# Substitutions in a minibinder against a response regulatory domain

A methionine stands out on the helix at this site, its flexible, greasy side chain surrounded by aliphatic and acidic neighbours. The target is a response regulatory domain-containing protein, and the binder is an 84-residue helical minibinder. Every structure here is predicted, and every binding outcome is computed from those models rather than measured.

Target sequence: MSDLLSGMRILVLEDEVLIAMDVEQLCRDNGAADVVVARNLAEIDTDRAAMEFQAAIVDVMLDGTSTLDFARHIHERNVPFVFASGYTDLDEIFAAFPDIAVIGKPYSGSDLVEAGAAAAGRRPA

Starting binder: PERFERLRERFYYRYGSEFLSEKFPKEAFLEAMEELYEAGVVTEEEVERLERLLEEGRYYEAVDFMWEIYRKYRDEIWEFLRRR

Predicted complex (target, then binder):
């Protein structure tokens, strides 16, 4: 409904197909030019992520594998991102990424879009 | 008409999205539906319909059907996934 993500290529790390479908549609409905979903870390590398995407939505656990190392690499390359997280992994995230927003699951569509846009430096018109 | 301009299809295929890859996300779609069936969320007929669409290569219809499932059962799906 908004255009907060207008023109952006968004990376989504999400291993559950139904959630990935919803997130993709939500991003496109808010102006995203493109959405890439990776269900595991073998599908994406950090150099490509840094060059292609204006924002990422990073599930903390992807197919049983922690994404924190991937997140560290894209953070070092100044790729904007937010974490999507369950309950019990927040201490490590806050210690390593005190400046990165974490969205609790289940999240609302507006929470996700606003957090992703804010990470990318976007403001409401 | 330039079907190559359909970003969703080309994007999924090119970046290895299991929705539209050559292997197709049959396993991902089917695993999700099987889990929902075992949880009592979807019916056997709904699982069988997805299976038929995928076997027949009707992938746009399969994606549309998964959206129908998501919209129909959204609250149940999120509750089920939260418990994982």
């Amino acid at each position: 409904m908004s255009d907060l993500l207008s023109g952006m290529r968004i990376l989504v790390l999400e291993d559950e197909v139904l959630i990935a479908m919803d997130v993709e549609q939500l991003c496109r409905d808010n102006g995203a030019a493109d959405v890439v979903v990776a269900r595991n870390l073998a599908e994406i590398d950090t150099d490509r992520a840094a060059m292609e995407f204006q924002a990422a939505i990073v599930d903390v656990m992807l197919d049983g594998t922690s994404t924190l190392d991937f997140a560290r690499h894209i953070h070092e390359r100044n790729v904007p991102f937010v974490f999507a997280s369950g309950y019990t992994d927040l201490d490590e995230i806050f210690a390593a990424f005190p400046d990165i927003a974490v969205i609790g699951k289940p999240y609302s569509g507006s929470d996700l879009v606003e957090a992703g846009a804010a990470a990318a430096g976007r403001r409401p018109a | 008409p330039e079907r190559f301009e359909r970003l969703r299809e080309r994007f999924y295929y090119r970046y290895g999205s299991e929705f539209l890859s050559e292997k197709f996300p049959k396993e991902a779609f089917l695993e999700a539906m099987e889990e929902l069936y075992e949880a009592g969320v979807v019916t056997e007929e709904e699982v069988e319909r997805l299976e038929r669409l995928l076997e027949e290569g009707r992938y746009y219809e399969a994606v549309d059907f998964m959206w129908e499932i998501y919209r129909k059962y959204r609250d149940e799906i999120w509750e089920f996934l939260r418990r994982r």

Each variant is built on, and compared with, the best design so far, called the baseline. Target residues are labelled as such, and all others belong to the binder.

## Tyr7, Lys11, Asn16 and Tyr67

This variant puts tyrosine in place of Leu7, lysine in place of Phe11, asparagine in place of Gly16 and tyrosine in place of Trp67. Only Trp67 has steady contacts, with target Met21, Asp22 and Gln25.

Predicted binding is essentially unchanged, so the baseline stays. In a shifted pose, Tyr67 still meets target Met21 and Gln25, suggesting that tryptophan is dispensable here.

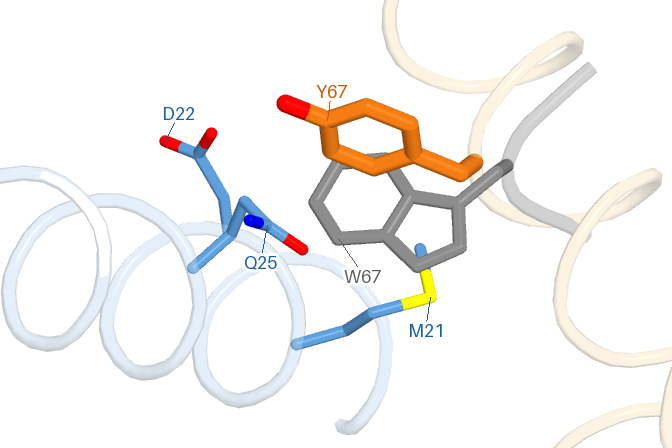
Tyrosine (orange) in place of Trp67 (gray), beside target Met21, Asp22 and Gln25 (blue). In every panel, a dashed line is a polar contact in that particular model; the text counts only contacts that most of the models share.

## Lys18, Ile36 and Glu81

Next come lysine in place of Glu18, isoleucine in place of Leu36 and glutamate in place of Leu81. Glu18 has no steady partner, Leu36 grazes target Leu18, and Leu81 rests against target Glu16 and Ile19.

The predicted loss is large, with no reliable binding geometry. Glu81 may repel target Glu16, though its effect is not isolated.

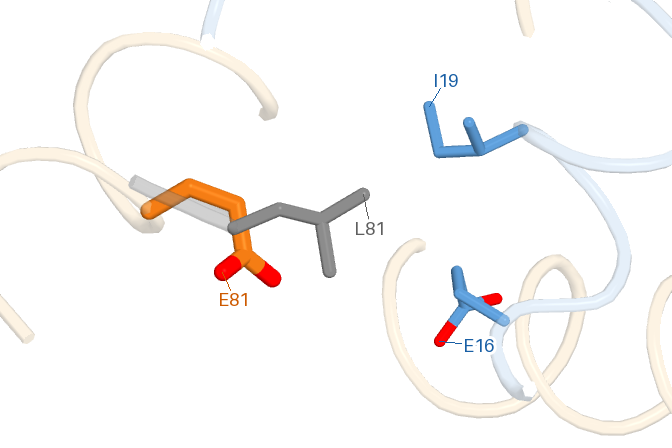
Glutamate in place of Leu81, overlaid on the baseline pose with target Glu16 and Ile19.

## Tyr3, Met7 and Ser32

Here we have tyrosine in place of Arg3, methionine in place of Leu7 and serine in place of Ala32. Only Ala32 reaches the target, brushing its Glu16 and Val17.

The variant outperforms in silico and becomes the baseline. The pose shifts, Phe19 leaves target Met21, and Ser32 hydrogen-bonds to target Glu16. That bond plausibly helps, although three substitutions share the result.

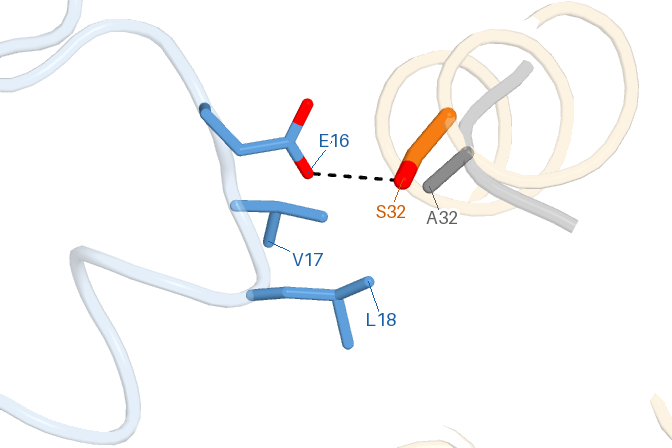
Serine in place of Ala32, with target Glu16, Val17 and Leu18.

## Leu7

Leucine in place of Met7 restores the original residue where methionine has no steady contact.

The two perform about equally in silico, and Met7 stays. The pose shifts but leucine also finds no partner, so Met7 probably did not drive the preceding gain.

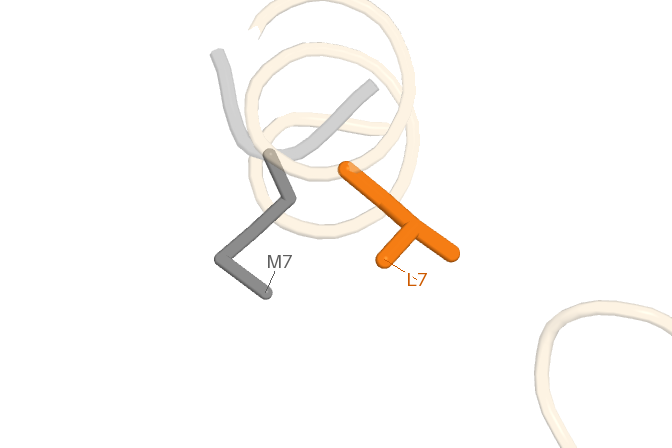
Leucine in place of Met7, superimposed, with no target residue close enough to draw.

## Leu10, Ala14 and Tyr32

This set has leucine in place of Arg10, alanine in place of Arg14 and tyrosine in place of Ser32. Arg10 lacks steady contacts, Arg14 skims target Glu24, Gln25 and Arg28, and Ser32 bonds to target Glu16.

The modelled interface deteriorates sharply, leaving no trustworthy pose. Tyrosine may be too bulky, but the missing arginines could also matter.

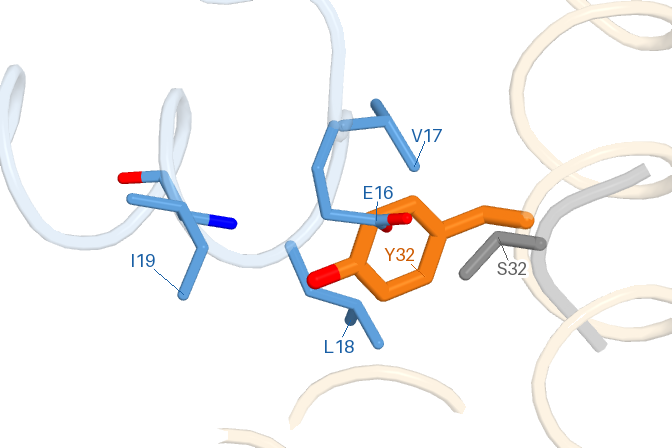
Tyrosine in place of Ser32, overlaid on the baseline pose with target Glu16 through Ile19.

## Tyr63, Phe67 and Leu78

Helix 4 receives tyrosine in place of Val63, phenylalanine in place of Trp67 and leucine in place of Trp78. Val63 grazes target Met21, Trp67 covers target Met21, Asp22 and Gln25, and Trp78 lies against target Ile19, Lys105, Pro106 and Tyr107.

The combination underperforms in silico. Tyr63 hydrogen-bonds to target Glu24 and Phe67 retains target Met21, but Leu78 only brushes target Asp22, and the shifted pose loses Ser32's bond. Giving up Trp78's broad packing is a likely contributor.

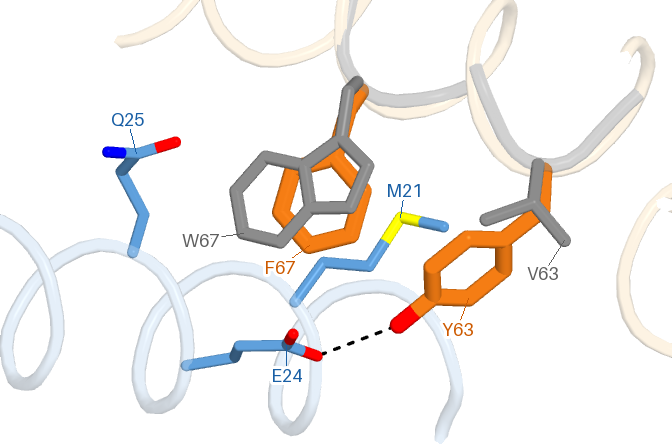
Phenylalanine in place of Trp67 and tyrosine in place of Val63, with target Met21, Glu24 and Gln25.

## Lys14, His32 and Trp74

Now take lysine in place of Arg14, histidine in place of Ser32 and tryptophan in place of Arg74. Ser32 bonds to target Glu16, while Arg14 skims target Glu24, Gln25 and Arg28, and Arg74 skims target Asp22 and Tyr107.

Together they are predicted to diminish binding greatly, and the binder cannot be placed reliably. Crowding at position 32 is again one possible cause.

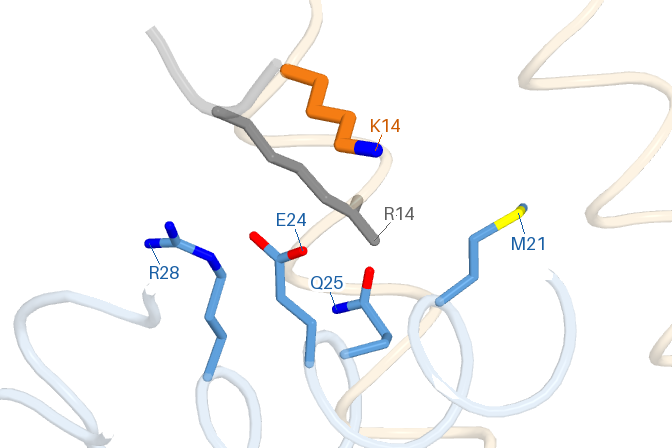
Lysine in place of Arg14, overlaid on the baseline pose with target Met21, Glu24, Gln25 and Arg28.

## Phe13, Lys77 and Val81

This variant carries phenylalanine in place of Tyr13, lysine in place of Ile77 and valine in place of Leu81. Tyr13 grazes target Arg28, Ile77 grazes target Leu18 and Ile19, and Leu81 contacts target Glu16 and Ile19.

A predicted loss follows. The binder adopts a different pose in which none of the new residues makes steady contact. Lysine's charge may suit the aliphatic patch poorly.

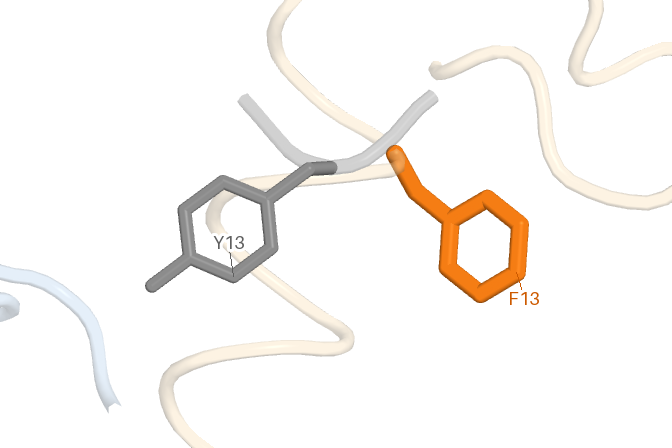
Phenylalanine in place of Tyr13, superimposed, with no target residue within drawing range.

## Phe36

Phenylalanine in place of Leu36 enlarges a helix 2 side chain that just reaches target Leu18.

It underperforms in silico. The ring does settle against target Leu18, and helix 1 gains contacts, but Met66 loses target Met21 and Trp67 loses target Asp22 and Gln25. Closer local packing apparently displaces helix 4.

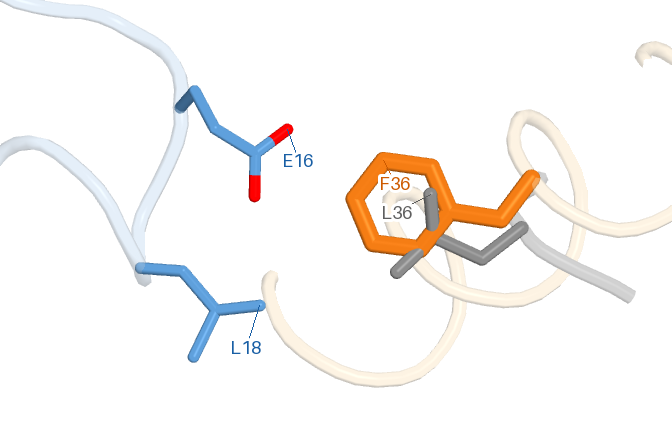
Phenylalanine in place of Leu36, with target Glu16 and Leu18.

## Leu32

Leucine in place of Ser32 removes the hydroxyl that bonds to target Glu16.

This alone brings a large predicted loss, without a dependable pose. The position seems to need small size, polarity or both.

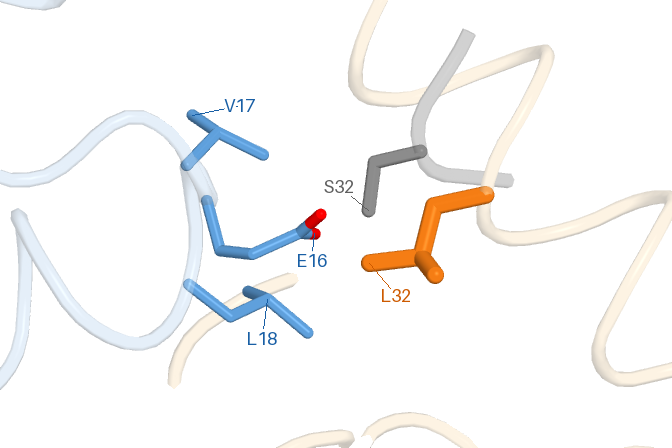
Leucine in place of Ser32, with target Glu16, Val17 and Leu18.

## Ser81

Serine in place of Leu81 shortens the helix 4 side chain resting on target Glu16 and Ile19.

The modelled interface improves, and Ser81 joins the baseline. It hydrogen-bonds to target Lys105, while a shift brings Ile77 onto target Ile19 and Arg82 onto target Gly86, although Trp67 loses target Gln25. A small polar residue probably lets this helix end seat better.

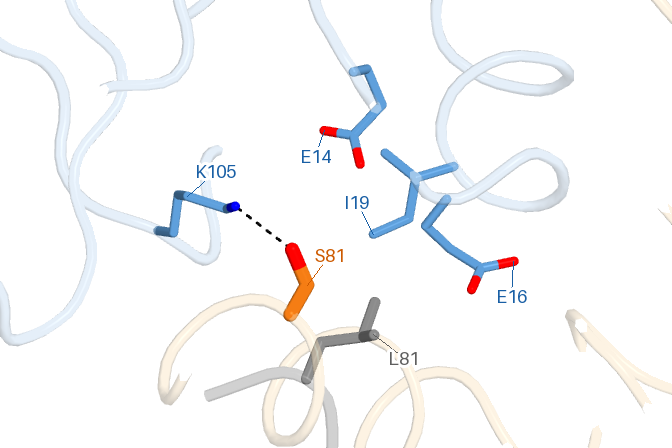
Serine in place of Leu81, with target Glu14, Glu16, Ile19 and Lys105.

## Asn32

Asparagine in place of Ser32 offers target Glu16 an amide instead of a hydroxyl.

The variant underperforms badly in silico. Asn32 keeps that hydrogen bond and adds bonds to the backbone of target Val17 and Leu18, yet Ala28 loses target Val17 and Phe29 loses target Met21. Polarity appears insufficient, with extra bulk likely disturbing neighbouring packing.

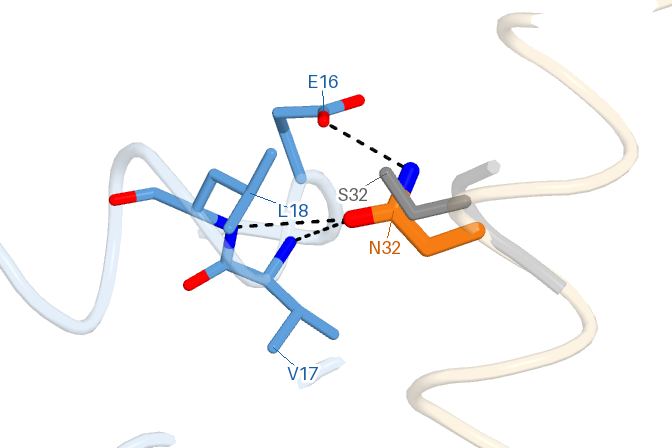
Asparagine in place of Ser32, with target Glu16, Val17 and Leu18.

## Trp80

Tryptophan in place of Phe80 enlarges a helix 4 ring with no steady target contact.

Predicted binding holds level, and Phe80 stays. Tryptophan merely brushes target Glu16, presumably too lightly to matter.

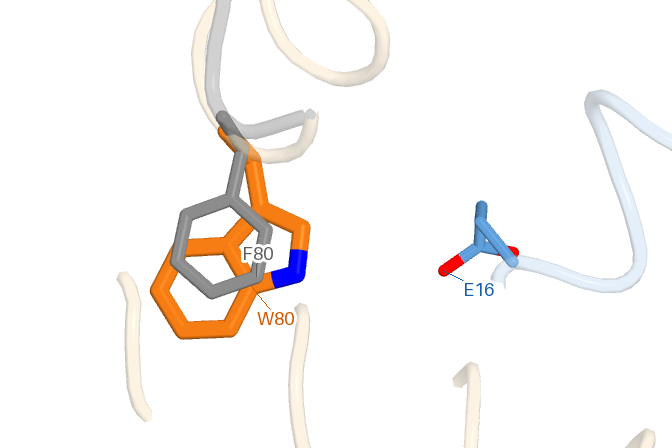
Tryptophan in place of Phe80, with target Glu16.

## Ser1, Ile28, Glu49 and Leu67

The substitutions are serine in place of Pro1, isoleucine in place of Ala28, glutamate in place of Arg49 and leucine in place of Trp67. Pro1 and Arg49 lack steady contacts, Ala28 meets target Val17 and Arg39, and Trp67 meets target Met21 and Asp22.

This set is predicted to boost binding, and all four enter the baseline. Ile28 keeps alanine's partners, while the other three make no steady contact. The pose shifts, bringing Tyr3 against target Asp22 and Gln25. Isoleucine may pack more fully, and removing tryptophan may make room for helix 1, but neither effect is isolated.

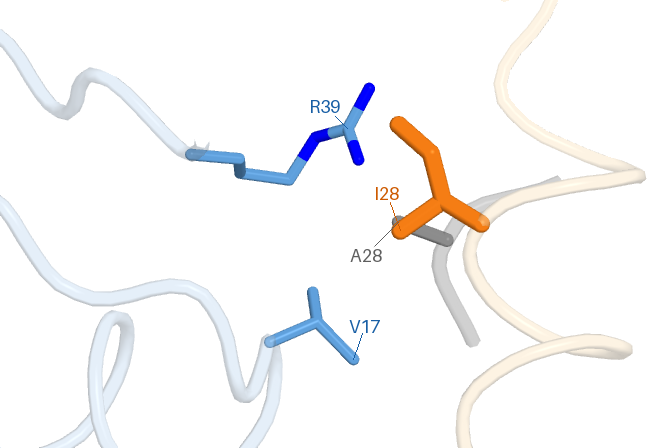
Isoleucine in place of Ala28, with target Val17 and Arg39.

## Val28, Phe36 and Tyr81

Consider valine in place of Ile28, phenylalanine in place of Leu36 and tyrosine in place of Ser81. Ile28 contacts target Val17 and Arg39, Leu36 grazes target Leu18, and Ser81 bonds to target Lys105.

The modelled interface deteriorates greatly, in a different pose. Val28 keeps only target Val17, Phe36 meets target Leu18, and Tyr81 trades the hydrogen bond for packing against target Glu16 and Ile19. Phe36 underperformed alone and probably contributes again.

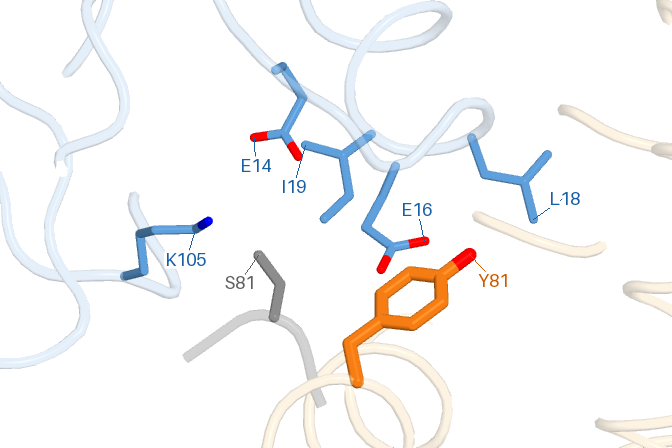
Tyrosine in place of Ser81, with target Glu14, Glu16, Leu18, Ile19 and Lys105.

## Trp14, Phe70 and Lys77

This variant has tryptophan in place of Arg14, phenylalanine in place of Tyr70 and lysine in place of Ile77. Arg14 now forms a salt bridge with target Glu24, Tyr70 contacts target Leu18 and hydrogen-bonds to target Asp22, and Ile77 covers target Ile19.

The predicted loss is large, and no credible pose emerges. Removing two polar interactions and putting charge against a hydrophobic residue could each be responsible.

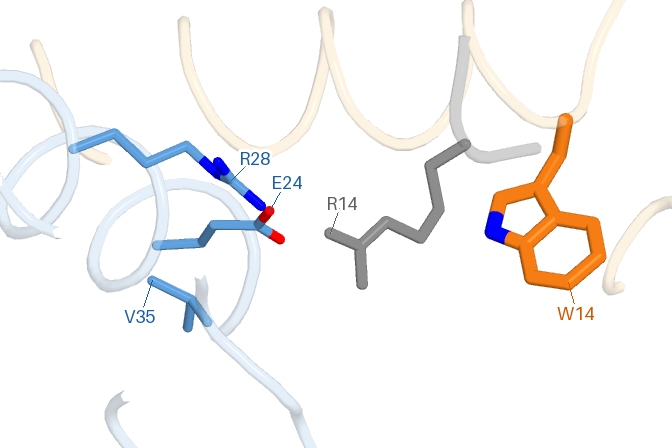
Tryptophan in place of Arg14, overlaid on the baseline pose with target Glu24, Arg28 and Val35.

## Leu32 on the current baseline

Leucine in place of Ser32 returns in the updated binder, where serine still bonds to target Glu16.

Again it is predicted to diminish binding severely. Leu32 meets target Leu18 and helix 4 gains contacts, but the shift pulls Tyr3 off target Asp22. Bulk here seems to disturb distant contacts too.

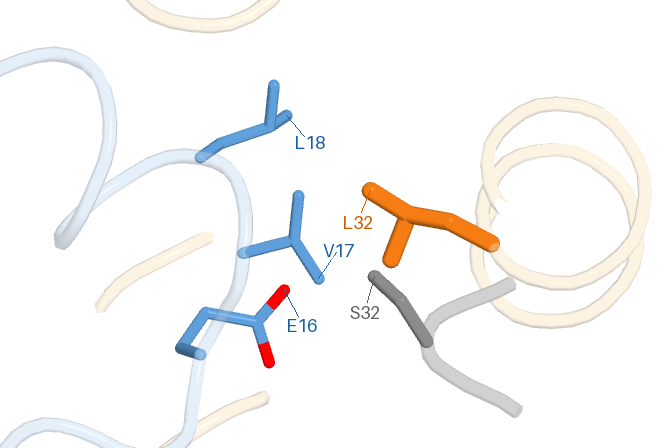
Leucine in place of Ser32, beside target Glu16, Val17 and Leu18.

## Arg7, Gln10, Arg15 and Gln31

Here are arginine in place of Met7, glutamine in place of Arg10, arginine in place of Tyr15 and glutamine in place of Glu31. Met7, Arg10 and Tyr15 now all pack around target Met21, with Arg10 also hydrogen-bonding to target Gln25. Glu31 grazes target Arg39.

The variant underperforms by a wide margin in silico. The pose shifts, no new residue holds a steady contact, and Tyr3 leaves target Asp22. Stripping the cover from target Met21 is a plausible cause.

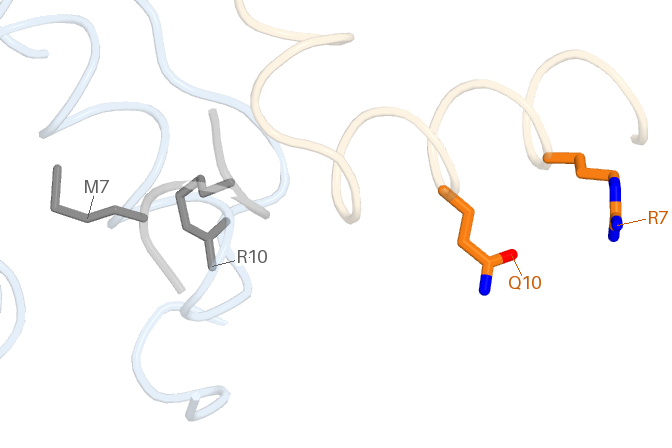
Arginine in place of Met7 and glutamine in place of Arg10, superimposed, with no target residues drawn.

## Lys6, Lys10 and Trp29

This set puts lysine in place of both Arg6 and Arg10, and tryptophan in place of Phe29. Arg6 contacts target Gln25 and pairs with target Asp29, Arg10 spans target Met21, Glu24, Gln25 and Arg28, and Phe29 touches target Val17.

A large predicted loss results. Lys6 disengages, Lys10 takes over the salt bridge, Trp29 meets target Met21, and Tyr3 loses its bonds to the target backbone. Either charge alone cannot replace arginine's shape and hydrogen bonding, or the larger ring intrudes, or perhaps both.

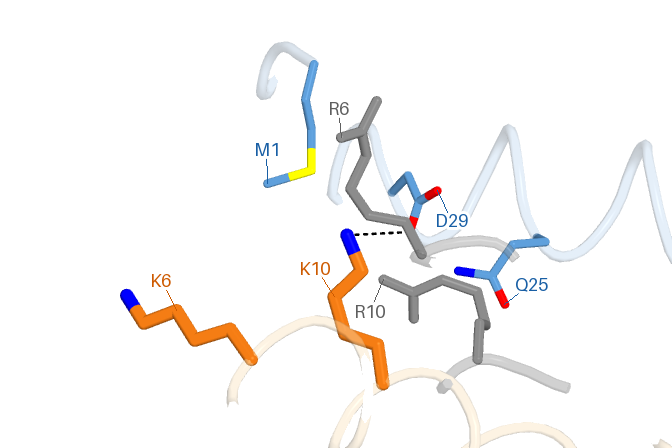
Lysine in place of Arg6 and Arg10, with target Met1, Gln25 and Asp29.

## What this target wants from a binder

The best design carries Ser1, Tyr3, Met7, Ile28, Ser32, Glu49, Leu67 and Ser81. It far outperforms the start in silico, with a confidently predicted interface.

Final binder: SEYFERMRERFYYRYGSEFLSEKFPKEIFLESMEELYEAGVVTEEEVEELERLLEEGRYYEAVDFMLEIYRKYRDEIWEFSRRR

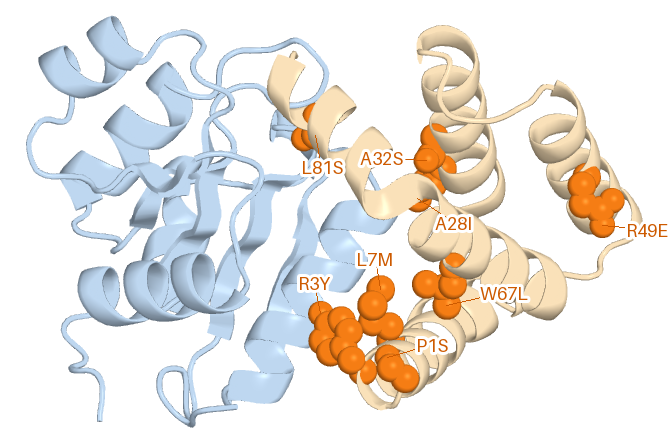
The final complex, with the target pale blue, the binder pale orange and substituted side chains as orange spheres.

The predictions favor hydrophobic cover for target Val17, Leu18, Ile19 and Met21. Met7, Phe11 and Tyr15 supply it from helix 1, Ile28 and Phe29 from helix 2, and Met66, Tyr70, Ile77 and Trp78 from helix 4. Trp78 and Arg82 extend the interface onto the target's loops.

Around that patch, the models favor hydrogen-bond donors and arginines facing acids: Tyr3, Tyr70 and Arg74 at target Asp22, Arg14 at target Glu24, and Arg6 at target Asp29. These roles rest on contacts and combined substitutions. Single substitutions give firmer support for small polar side chains at two places, Ser32 facing target Glu16 and Ser81 facing target Lys105.

The predictions disfavor every larger residue tried in place of Ser32, as well as phenylalanine at position 36. Less certainly, they disfavor lysine at 77, glutamate at 81, shrinking Trp78 and replacing helix 1's contact residues. They also suggest judging a substitution across the whole interface, because an added local contact can cost packing elsewhere.